The starting design is a nanobody (VHH) that sits against a bacterial Defence against restriction A C-terminal domain-containing protein, using its three CDR loops and part of its framework.

Target: MNTNNYIRQSAQKYHWNKYYSVMRPVSIGTHPKNGLMDFINYDTRTEVSGRMVWAELFYNRELTQKELEDFEMIRG

Starting binder: QVQLQESGGGLVQAGGSLRLSCTTSGFTSDDYTLSWFRQAPGEEREFVGAIYAGDGSTYYADSVKGRFTISRDNAKNTFYLQMNSLKTEDTAVYYCAALEFDDSGGNPDKLVWYWGQGTQVTVSS

This is the structural model for those sequences.
Amino acid sequence: MNTNNYIRQSAQKYHWNKYYSVMRPVSIGTHPKNGLMDFINYDTRTEVSGRMVWAELFYNRELTQKELEDFEMIRG
Amino acid sequence: QVQLQESGGGLVQAGGSLRLSCTTSGFTSDDYTLSWFRQAPGEEREFVGAIYAGDGSTYYADSVKGRFTISRDNAKNTFYLQMNSLKTEDTAVYYCAALEFDDSGGNPDKLVWYWGQGTQVTVSS
């Protein structure tokens, strides 16, 4: 998918905060929307730091610890 | 059929100010993010700032923090980019873009970006 290449390049360049979702099934509606700039759902599960993750999410803010716990997310 | 249209671009002297507008239509809720991007000749498009329509929270690229402010009008159909203390490096085509969160149709869900046509800002010394 190349329609959002500029968005993904911006996330990298401007150091938006990266998170992973360990929740399954993964959908955008089950994650905080305020500050969300990109959401990449994996076709297959991936391992990060000993946890199986199903998506990457990029926020223009830091998520609170409560948000991470409530939405089953880990820092990238 | 979300539509975005920028306006307010023009020629301004360094140190001056300019306000851009982004008129929106077609959104069914405030569950979206409105962003400003810019592209200078020969460069990649770069992020300027964003506002979440749901709660009005904002975020800015470091290069514009303290100089640019994003806001929304009372009628909720127009967003503004107020640009102060302009520098020649701010010369670019400015685009508004909207990221709509569509969680109705599926898993994994769609992030849909809509783009305006752009408005030229030229900052002269």
């Amino acid at each position: 998918m190349n329609t959002n290449n500029y968005i993904r390049q911006s996330a990298q360049k401007y150091h938006w905060n990266k998170y992973y979702s360990v929740m399954r099934p993964v959908s955008i509606g089950t994650h905080p929307k305020n500050g969300l700039m990109d959401f990449i759902n994996y076709d297959t599960r991936t391992e990060v730091s000993g946890r199986m993750v199903w998506a990457e999410l990029f926020y223009n803010r830091e998520l609170t610890q409560k948000e991470l716990e409530d939405f089953e997310m880990i820092r990238g | 059929q979300v539509q975005l249209q920028e306006s307010g671009g023009g020629l301004v002297q360094a140190g001056g100010s300019l306000r851009l507008s982004c008129t929106t239509s077609g959104f069914t809720s405030d569950d979206y993010t409105l962003s400003w991007f810019r592209q200078a000749p020969g460069e990649e498009r770069e992020f300027v700032g964003a506002i979440y329509a749901g709660d009005g929270s904002t975020y800015y690229a470091d290069s514009v923090k303290g100089r640019f402010t994003i806001s929304r009008d009372n009628a909720k159909n127009t967003f503004y980019l107020q640009m102060n203390s302009l520098k020649t490096e701010d010369t670019a085509v400015y685009y508004c873009a909207a990221l709509e969160f569509d969680d109705s149709g599926g898993n994994p869900d769609k992030l849909v970006w809509y783009w305006g046509q752009g408005t030229q800002v030229t900052v002269s010394s």

Numbering runs sequentially along each chain, not by an antibody scheme. The binder's CDR3 covers target Ile28 and Leu36 to Phe39, while CDR1 and CDR2 meet target Lys33 and Asn34. The framework rests on target Tyr6, Tyr14 and Trp16. All structures and effects here come from computer prediction, not measurement.

## Design 1

Binder Tyr52, in CDR2, only grazes target Lys33. What does p.Tyr52Thr do?

Result: It ranks worse than the start, which remains the incumbent. No reliable pose emerges, so contacts cannot explain why.

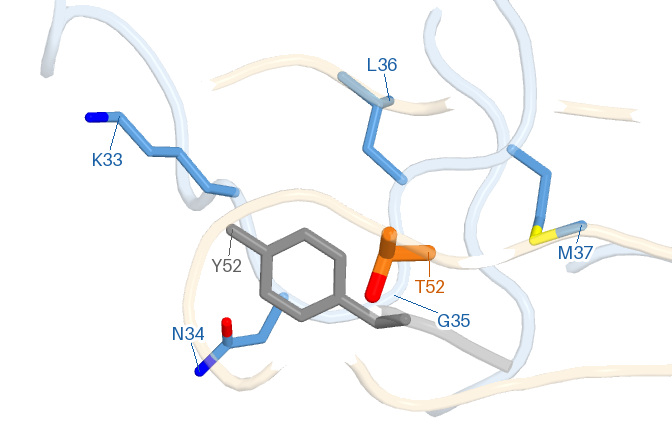
The p.Tyr52Thr site, with the old side chain gray, the new one orange and target Lys33 to Met37 blue. Here and below, any dashes link polar atoms that lie close in one sampled model; only those that persist from model to model count as bonds in the text.

## Design 2

Binder Leu99, in CDR3, lies against target Met37. How does p.Leu99Asn fare?

Result: The replacement is computed to be favorable and is kept. Asn99 only brushes target Leu36 and Met37, but binder Phe101 gains target Val26, Ser27 and Phe39, suggesting that CDR3 settles more closely.

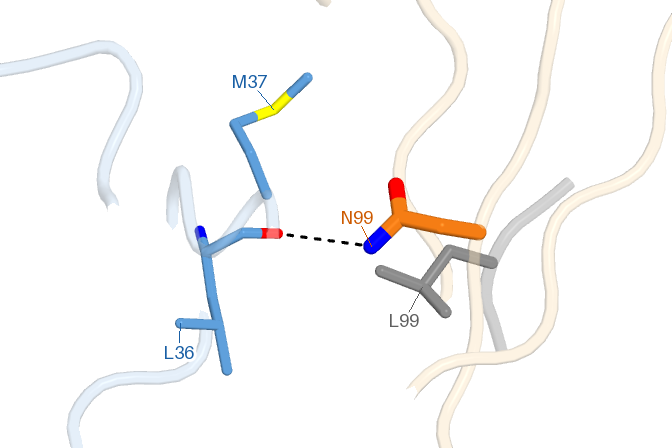
Replacement p.Leu99Asn beside target Leu36 and Met37.

## Design 3

Binder Tyr52 now rests on target loop residues Lys33 and Asn34. What follows from p.Tyr52Met?

Result: The predicted effect is negative. Methionine skims target Asn34 and Gly35, and binder Asp55 and Ser57 lose their hydrogen bonds to Asn34. A flexible chain may brace CDR2 less well than a ring.

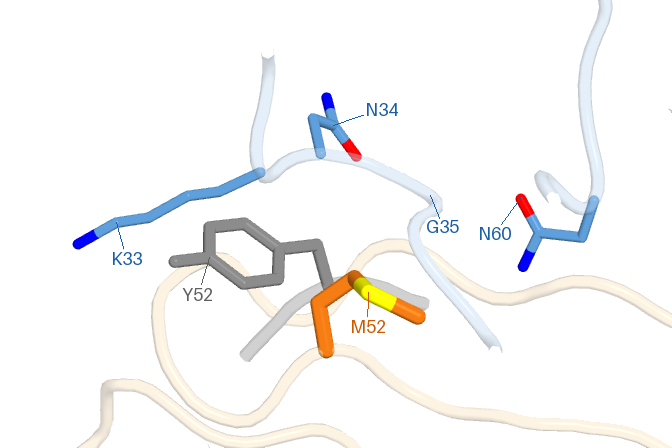
Replacement p.Tyr52Met near target Lys33, Asn34 and Gly35.

## Design 4

With binder Tyr52 still against target Lys33 and Asn34, how does p.Tyr52Asn compare?

Result: This design ranks worse. Asn52 contacts target Asn34 and hydrogen-bonds to target Asn60 and the Gly35 backbone, but the pose shifts. The new bonds apparently do not make up for the ring.

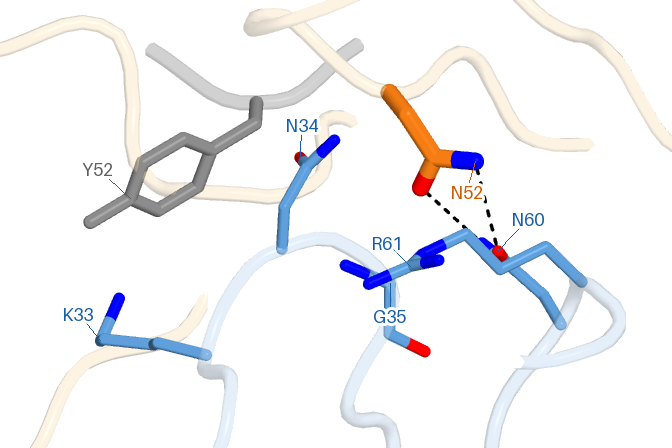
Replacement p.Tyr52Asn with target Asn34, Gly35 and Asn60.

## Design 5

Binder Gly54 (CDR2) and Glu100 (CDR3) make no lasting contact, while Leu111 (CDR3) lies along target strand residues Met37 to Phe39. What does p.Gly54Pro/p.Glu100Gln/p.Leu111Tyr do?

Result: It is a better predicted binder, and all three replacements carry forward. Tyr111 keeps the strand contacts and adds packing and a backbone hydrogen bond at target Leu36. Pro54 and Gln100 stay clear of the target, so tyrosine is a plausible contributor, but its effect is not isolated.

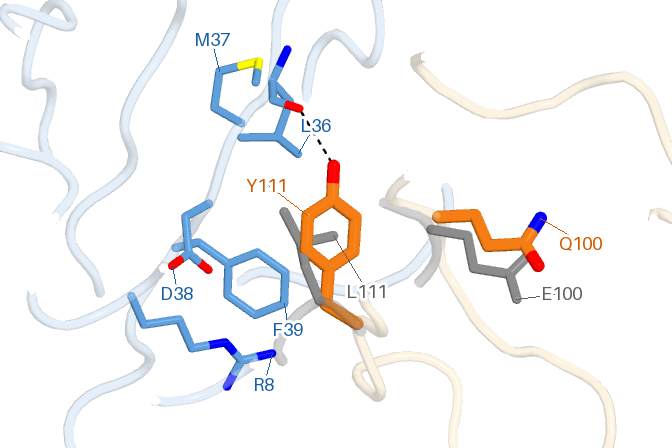
Replacements p.Glu100Gln/p.Leu111Tyr with target Leu36 to Phe39.

## Design 6

Binder Val112, in CDR3, has no regular partner on the target. What happens with p.Val112Trp?

Result: The design ranks far worse. Trp112 reaches target Tyr6, but the salt bridge from binder Glu44 to target Lys13 disappears. The added bulk may disturb how the framework sits.

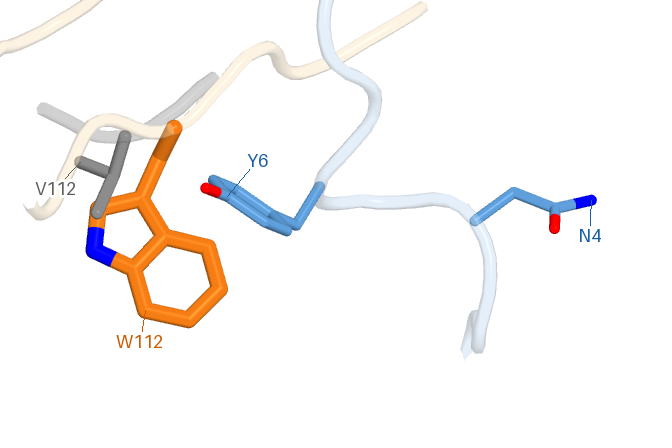
Replacement p.Val112Trp near target Asn4 and Tyr6.

## Design 7

Binder Gln100 makes no persistent target contact. How does the reversal p.Gln100Glu fare?

Result: It is predicted to be beneficial and joins the incumbent. Glutamate adds a negative charge but also lacks a target partner, leaving the gain unexplained by contacts.

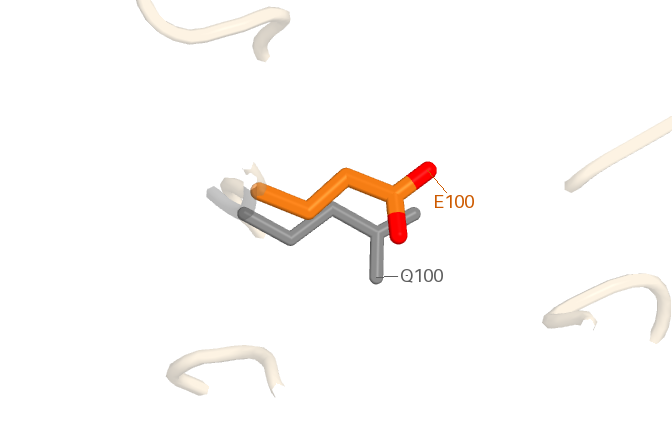
Replacement p.Gln100Glu, with no target residue near enough to draw.

## Design 8

Binder Asp103, in CDR3, pairs with target Lys33 in the starting design but has no stable contact in the incumbent. What does p.Asp103Thr bring?

Result: The predicted effect is positive, and threonine stays. It only grazes target Ile28. A neutral side chain may suit this hydrophobic neighbor better than a charged one.

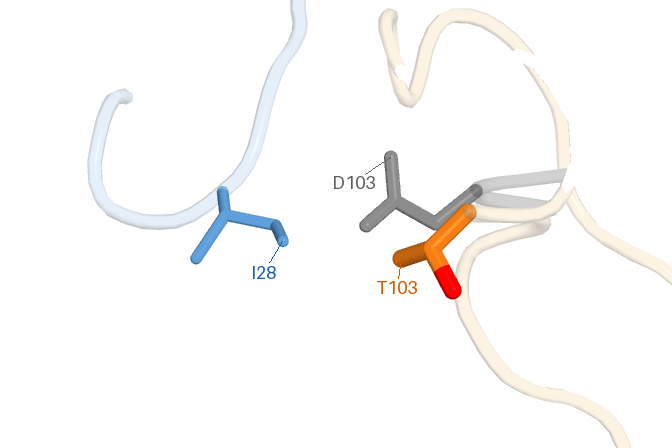
Replacement p.Asp103Thr beside target Ile28.

## Design 9

Binder Trp113, in CDR3, presses on target Trp16 and Met37 and hydrogen-bonds to target Asp38. How does p.Trp113Tyr compare?

Result: It is computed to be strongly unfavorable. Tyr113 instead meets target Ile7 and bonds to the Met37 backbone. The smaller ring seems unable to span target Trp16 and Asp38.

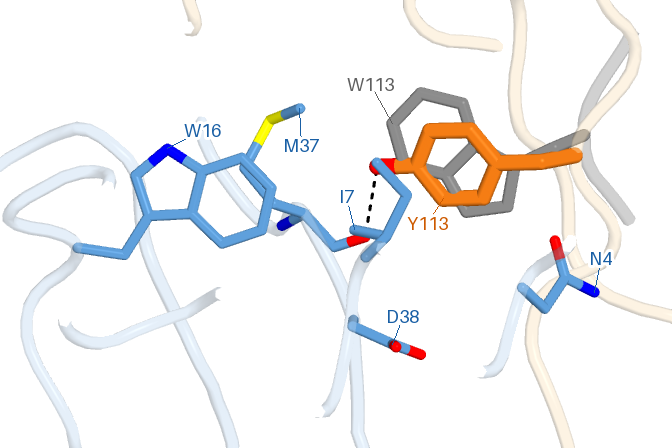
Replacement p.Trp113Tyr among target Ile7, Trp16, Met37 and Asp38.

## Design 10

Binder Thr33 (CDR1) touches target Met37, Tyr52 touches target Lys33 and Asn34, and Tyr111 covers target Lys33 and Leu36 to Phe39. What follows from p.Thr33Tyr/p.Tyr52Asp/p.Tyr111Leu?

Result: This is a much poorer predicted binder. Tyr33 hydrogen-bonds to target Asn60, and Asp52 to the target Gly35 backbone. However, positions 52 and 111 both leave target Lys33, and Leu111 cannot supply the bond to target Leu36. These losses may matter, though no single replacement can be blamed.

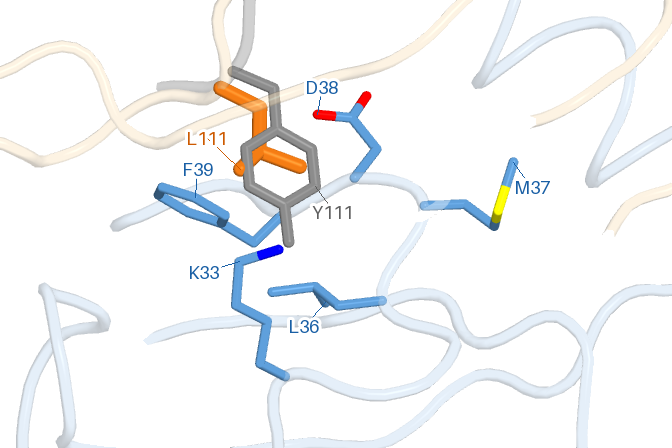
Replacement p.Tyr111Leu with target Lys33 and Leu36 to Phe39.

## Design 11

Binder Pro108, in CDR3, leans on target Ile28. What does p.Pro108Asp do?

Result: It ranks far worse, although Asp108 still touches Ile28. Losing proline's rigidity and placing a charge against a hydrophobic side chain are both possible reasons.

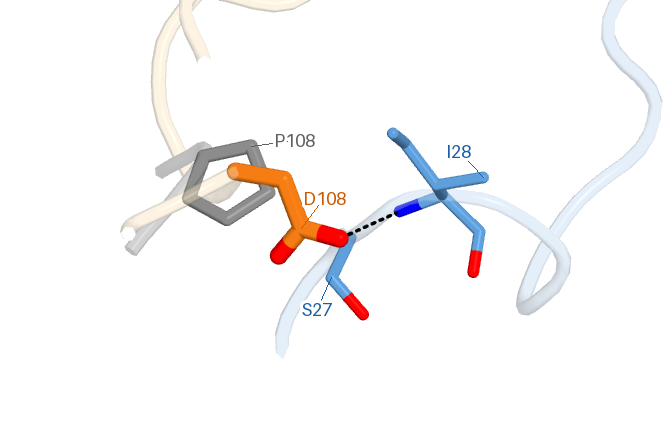
Replacement p.Pro108Asp beside target Ser27 and Ile28.

## Design 12

Binder Tyr52 lies over target Lys33 and Asn34. How does p.Tyr52Asp fare alone?

Result: The predicted effect is large and negative. Asp52 keeps target Asn34 and bonds to the Gly35 backbone, but neither it nor binder Tyr111 packs against target Lys33. Aspartate is probably too short and polar to replace the ring.

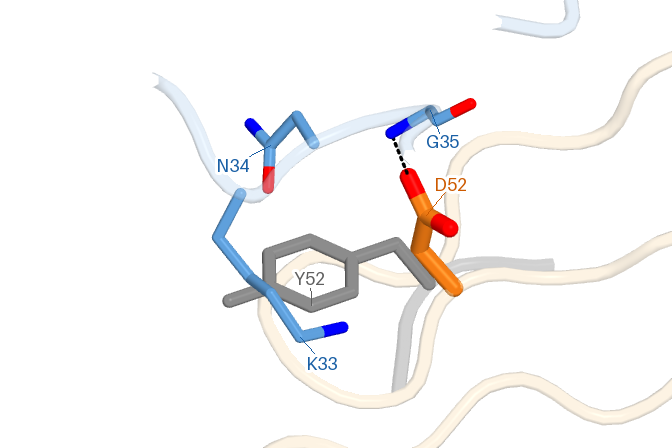
Replacement p.Tyr52Asp near target Lys33 to Gly35.

## Design 13

Binder Asn99 now hydrogen-bonds to the backbone of target Met37. What happens with p.Asn99Met?

Result: It is predicted to be strongly deleterious. Met99 lies against target Met37 and Asp38, but the hydrogen bond goes, as does that from binder Tyr111 to target Leu36. As with the original leucine, hydrophobic contact seems a poor substitute for an amide.

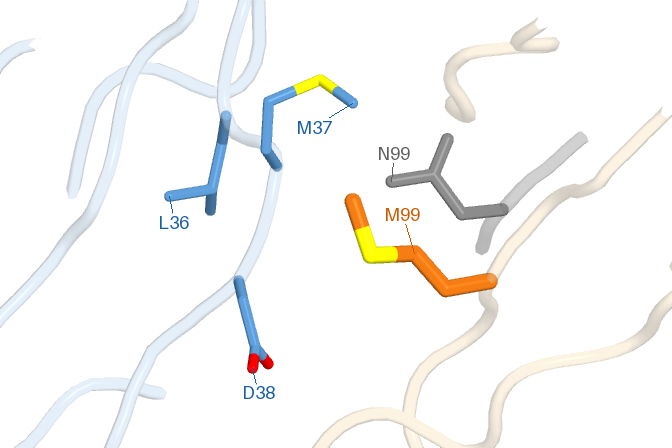
Replacement p.Asn99Met against target Leu36 to Asp38.

## Design 14

Binder Phe101, in CDR3, nestles among target Val26, Ser27, Ile28, Lys33 and Phe39. How does p.Phe101Trp compare?

Result: The design ranks worse. Trp101 retains all these partners except target Lys33, which binder Tyr111 also loses. The larger ring may fit less neatly.

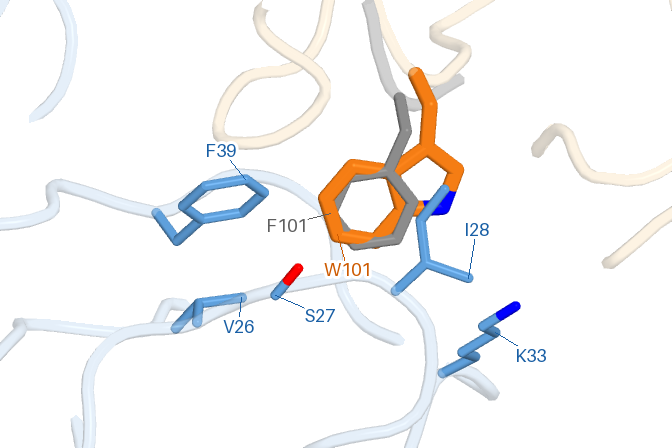
Replacement p.Phe101Trp among target Val26 to Ile28, Lys33 and Phe39.

## Design 15

Binder Phe101 spans target Val26 to Ile28, Lys33 and Phe39. What does p.Phe101Ile do?

Result: It is computed to be highly unfavorable. Ile101 holds only target Ile28 and Phe39, suggesting that hydrophobicity is insufficient without a broad, flat ring.

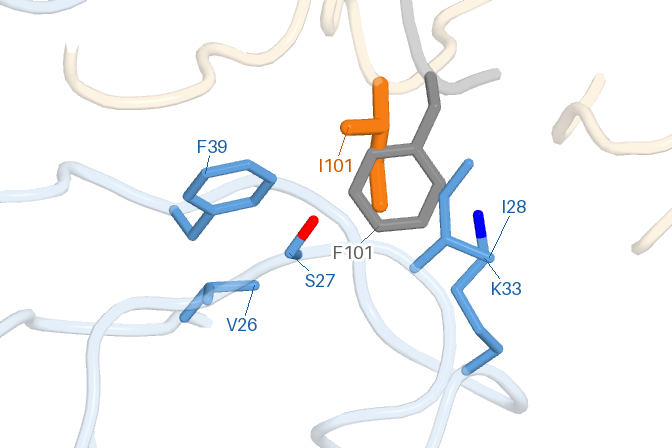
Replacement p.Phe101Ile with target Val26 to Ile28, Lys33 and Phe39.

## Design 16

Binder Tyr32 (CDR1) brushes target Lys33, Phe101 fills the patch around target Ile28, and Tyr111 bonds to the target Leu36 backbone. What follows from p.Tyr32Trp/p.Phe101Leu/p.Tyr111Trp?

Result: The combination ranks far worse. Trp32 finds no stable partner, Leu101 loses target Val26 and Lys33, and Trp111 bonds to the target Met37 backbone instead. Thinner packing may contribute, but the three effects cannot be separated.

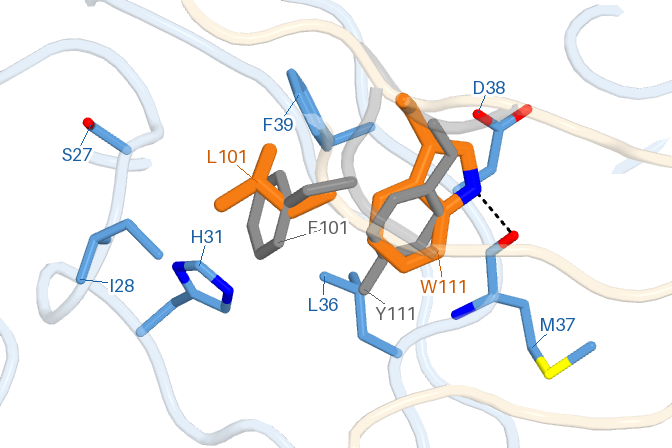
Replacements p.Phe101Leu/p.Tyr111Trp near target Ser27, Ile28 and Leu36 to Phe39.

## Design 17

Binder Tyr52 contacts target Lys33 and Asn34, Pro108 meets target Ile28, and Lys110 (CDR3) skims target Phe39. How does p.Tyr52Gln/p.Pro108Leu/p.Lys110Arg fare?

Result: It is a far poorer predicted binder. Gln52 bonds to the target backbone at Gly35 and Leu36, Leu108 moves to target Asn41, and Arg110 still skims Phe39. Target Lys33 loses packing from binder positions 52, 101 and 111, a possible cost of the combination.

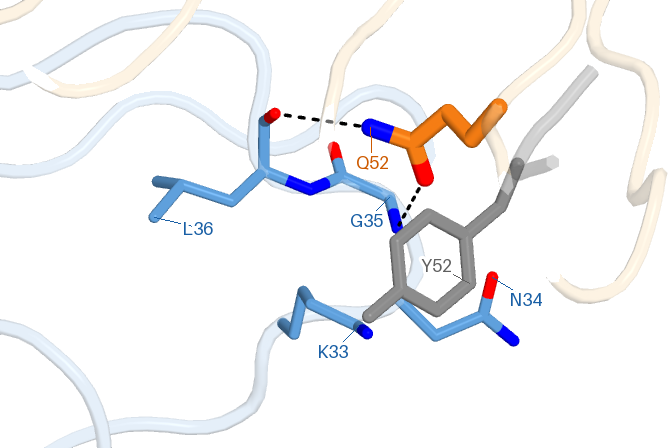
Replacement p.Tyr52Gln beside target Lys33 to Leu36.

## Design 18

The incumbent retains Tyr52 against target Lys33 and Asn34. What does p.Tyr52Glu do?

Result: The predicted effect is strongly negative. Glu52 touches target Asn34 and bonds to the Gly35 backbone, but forms no salt bridge with target Lys33. Ring packing again appears more useful than an opposite charge.

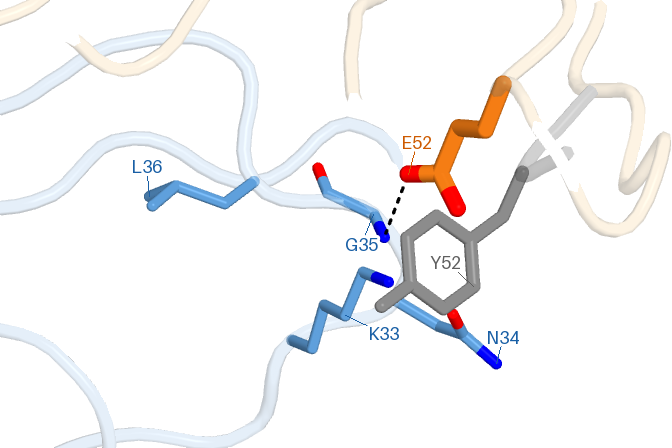
Replacement p.Tyr52Glu near target Lys33 to Leu36.

## Design 19

Binder Asn99 bonds to the target Met37 backbone. How does the similarly shaped side chain of p.Asn99Asp compare?

Result: It ranks far worse, with no dependable pose to inspect. Aspartate may fall short because it adds a charge and lacks the amide's hydrogen-bond donor.

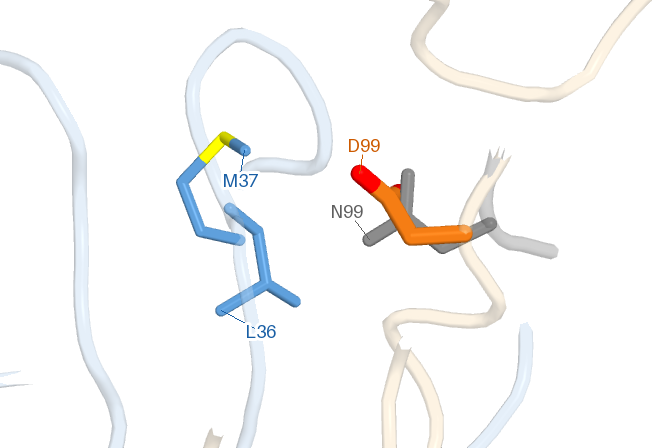
Replacement p.Asn99Asp laid onto the incumbent's pose, beside target Leu36 and Met37.

## What the predictions favor

The best overall is design 8, which carries p.Gly54Pro/p.Leu99Asn/p.Asp103Thr/p.Leu111Tyr. It ranks far better than the start, and its interface is confidently predicted.

Final binder: QVQLQESGGGLVQAGGSLRLSCTTSGFTSDDYTLSWFRQAPGEEREFVGAIYAPDGSTYYADSVKGRFTISRDNAKNTFYLQMNSLKTEDTAVYYCAANEFDTSGGNPDKYVWYWGQGTQVTVSS

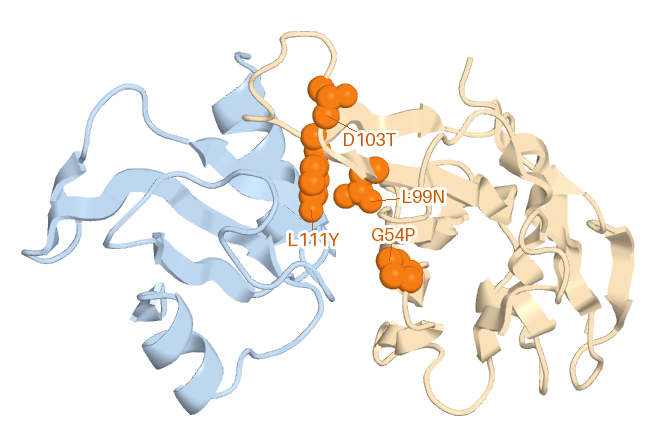
The final complex, with the target pale blue, the binder pale orange and side chains that differ from the start as orange spheres.

The predictions favor a binder with well-fitted aromatic rings: Tyr52 on target Lys33 and Asn34, Phe101 between target Ile28 and Phe39, and Trp113 across target Trp16, Met37 and Asp38. Binder Tyr111 along target Leu36 to Phe39 fits this pattern, although it is never tested alone. The binder also ranks best with a neutral amide at 99 facing the target backbone, proline at 108 and threonine at 103 near target Ile28, and glutamate at 100.

The predictions argue against trading the binder's ring at 52 for polar bonds, resizing the side chains at 101 or 113, placing tryptophan at 112, or putting acidic residues at 52, 99 or 108.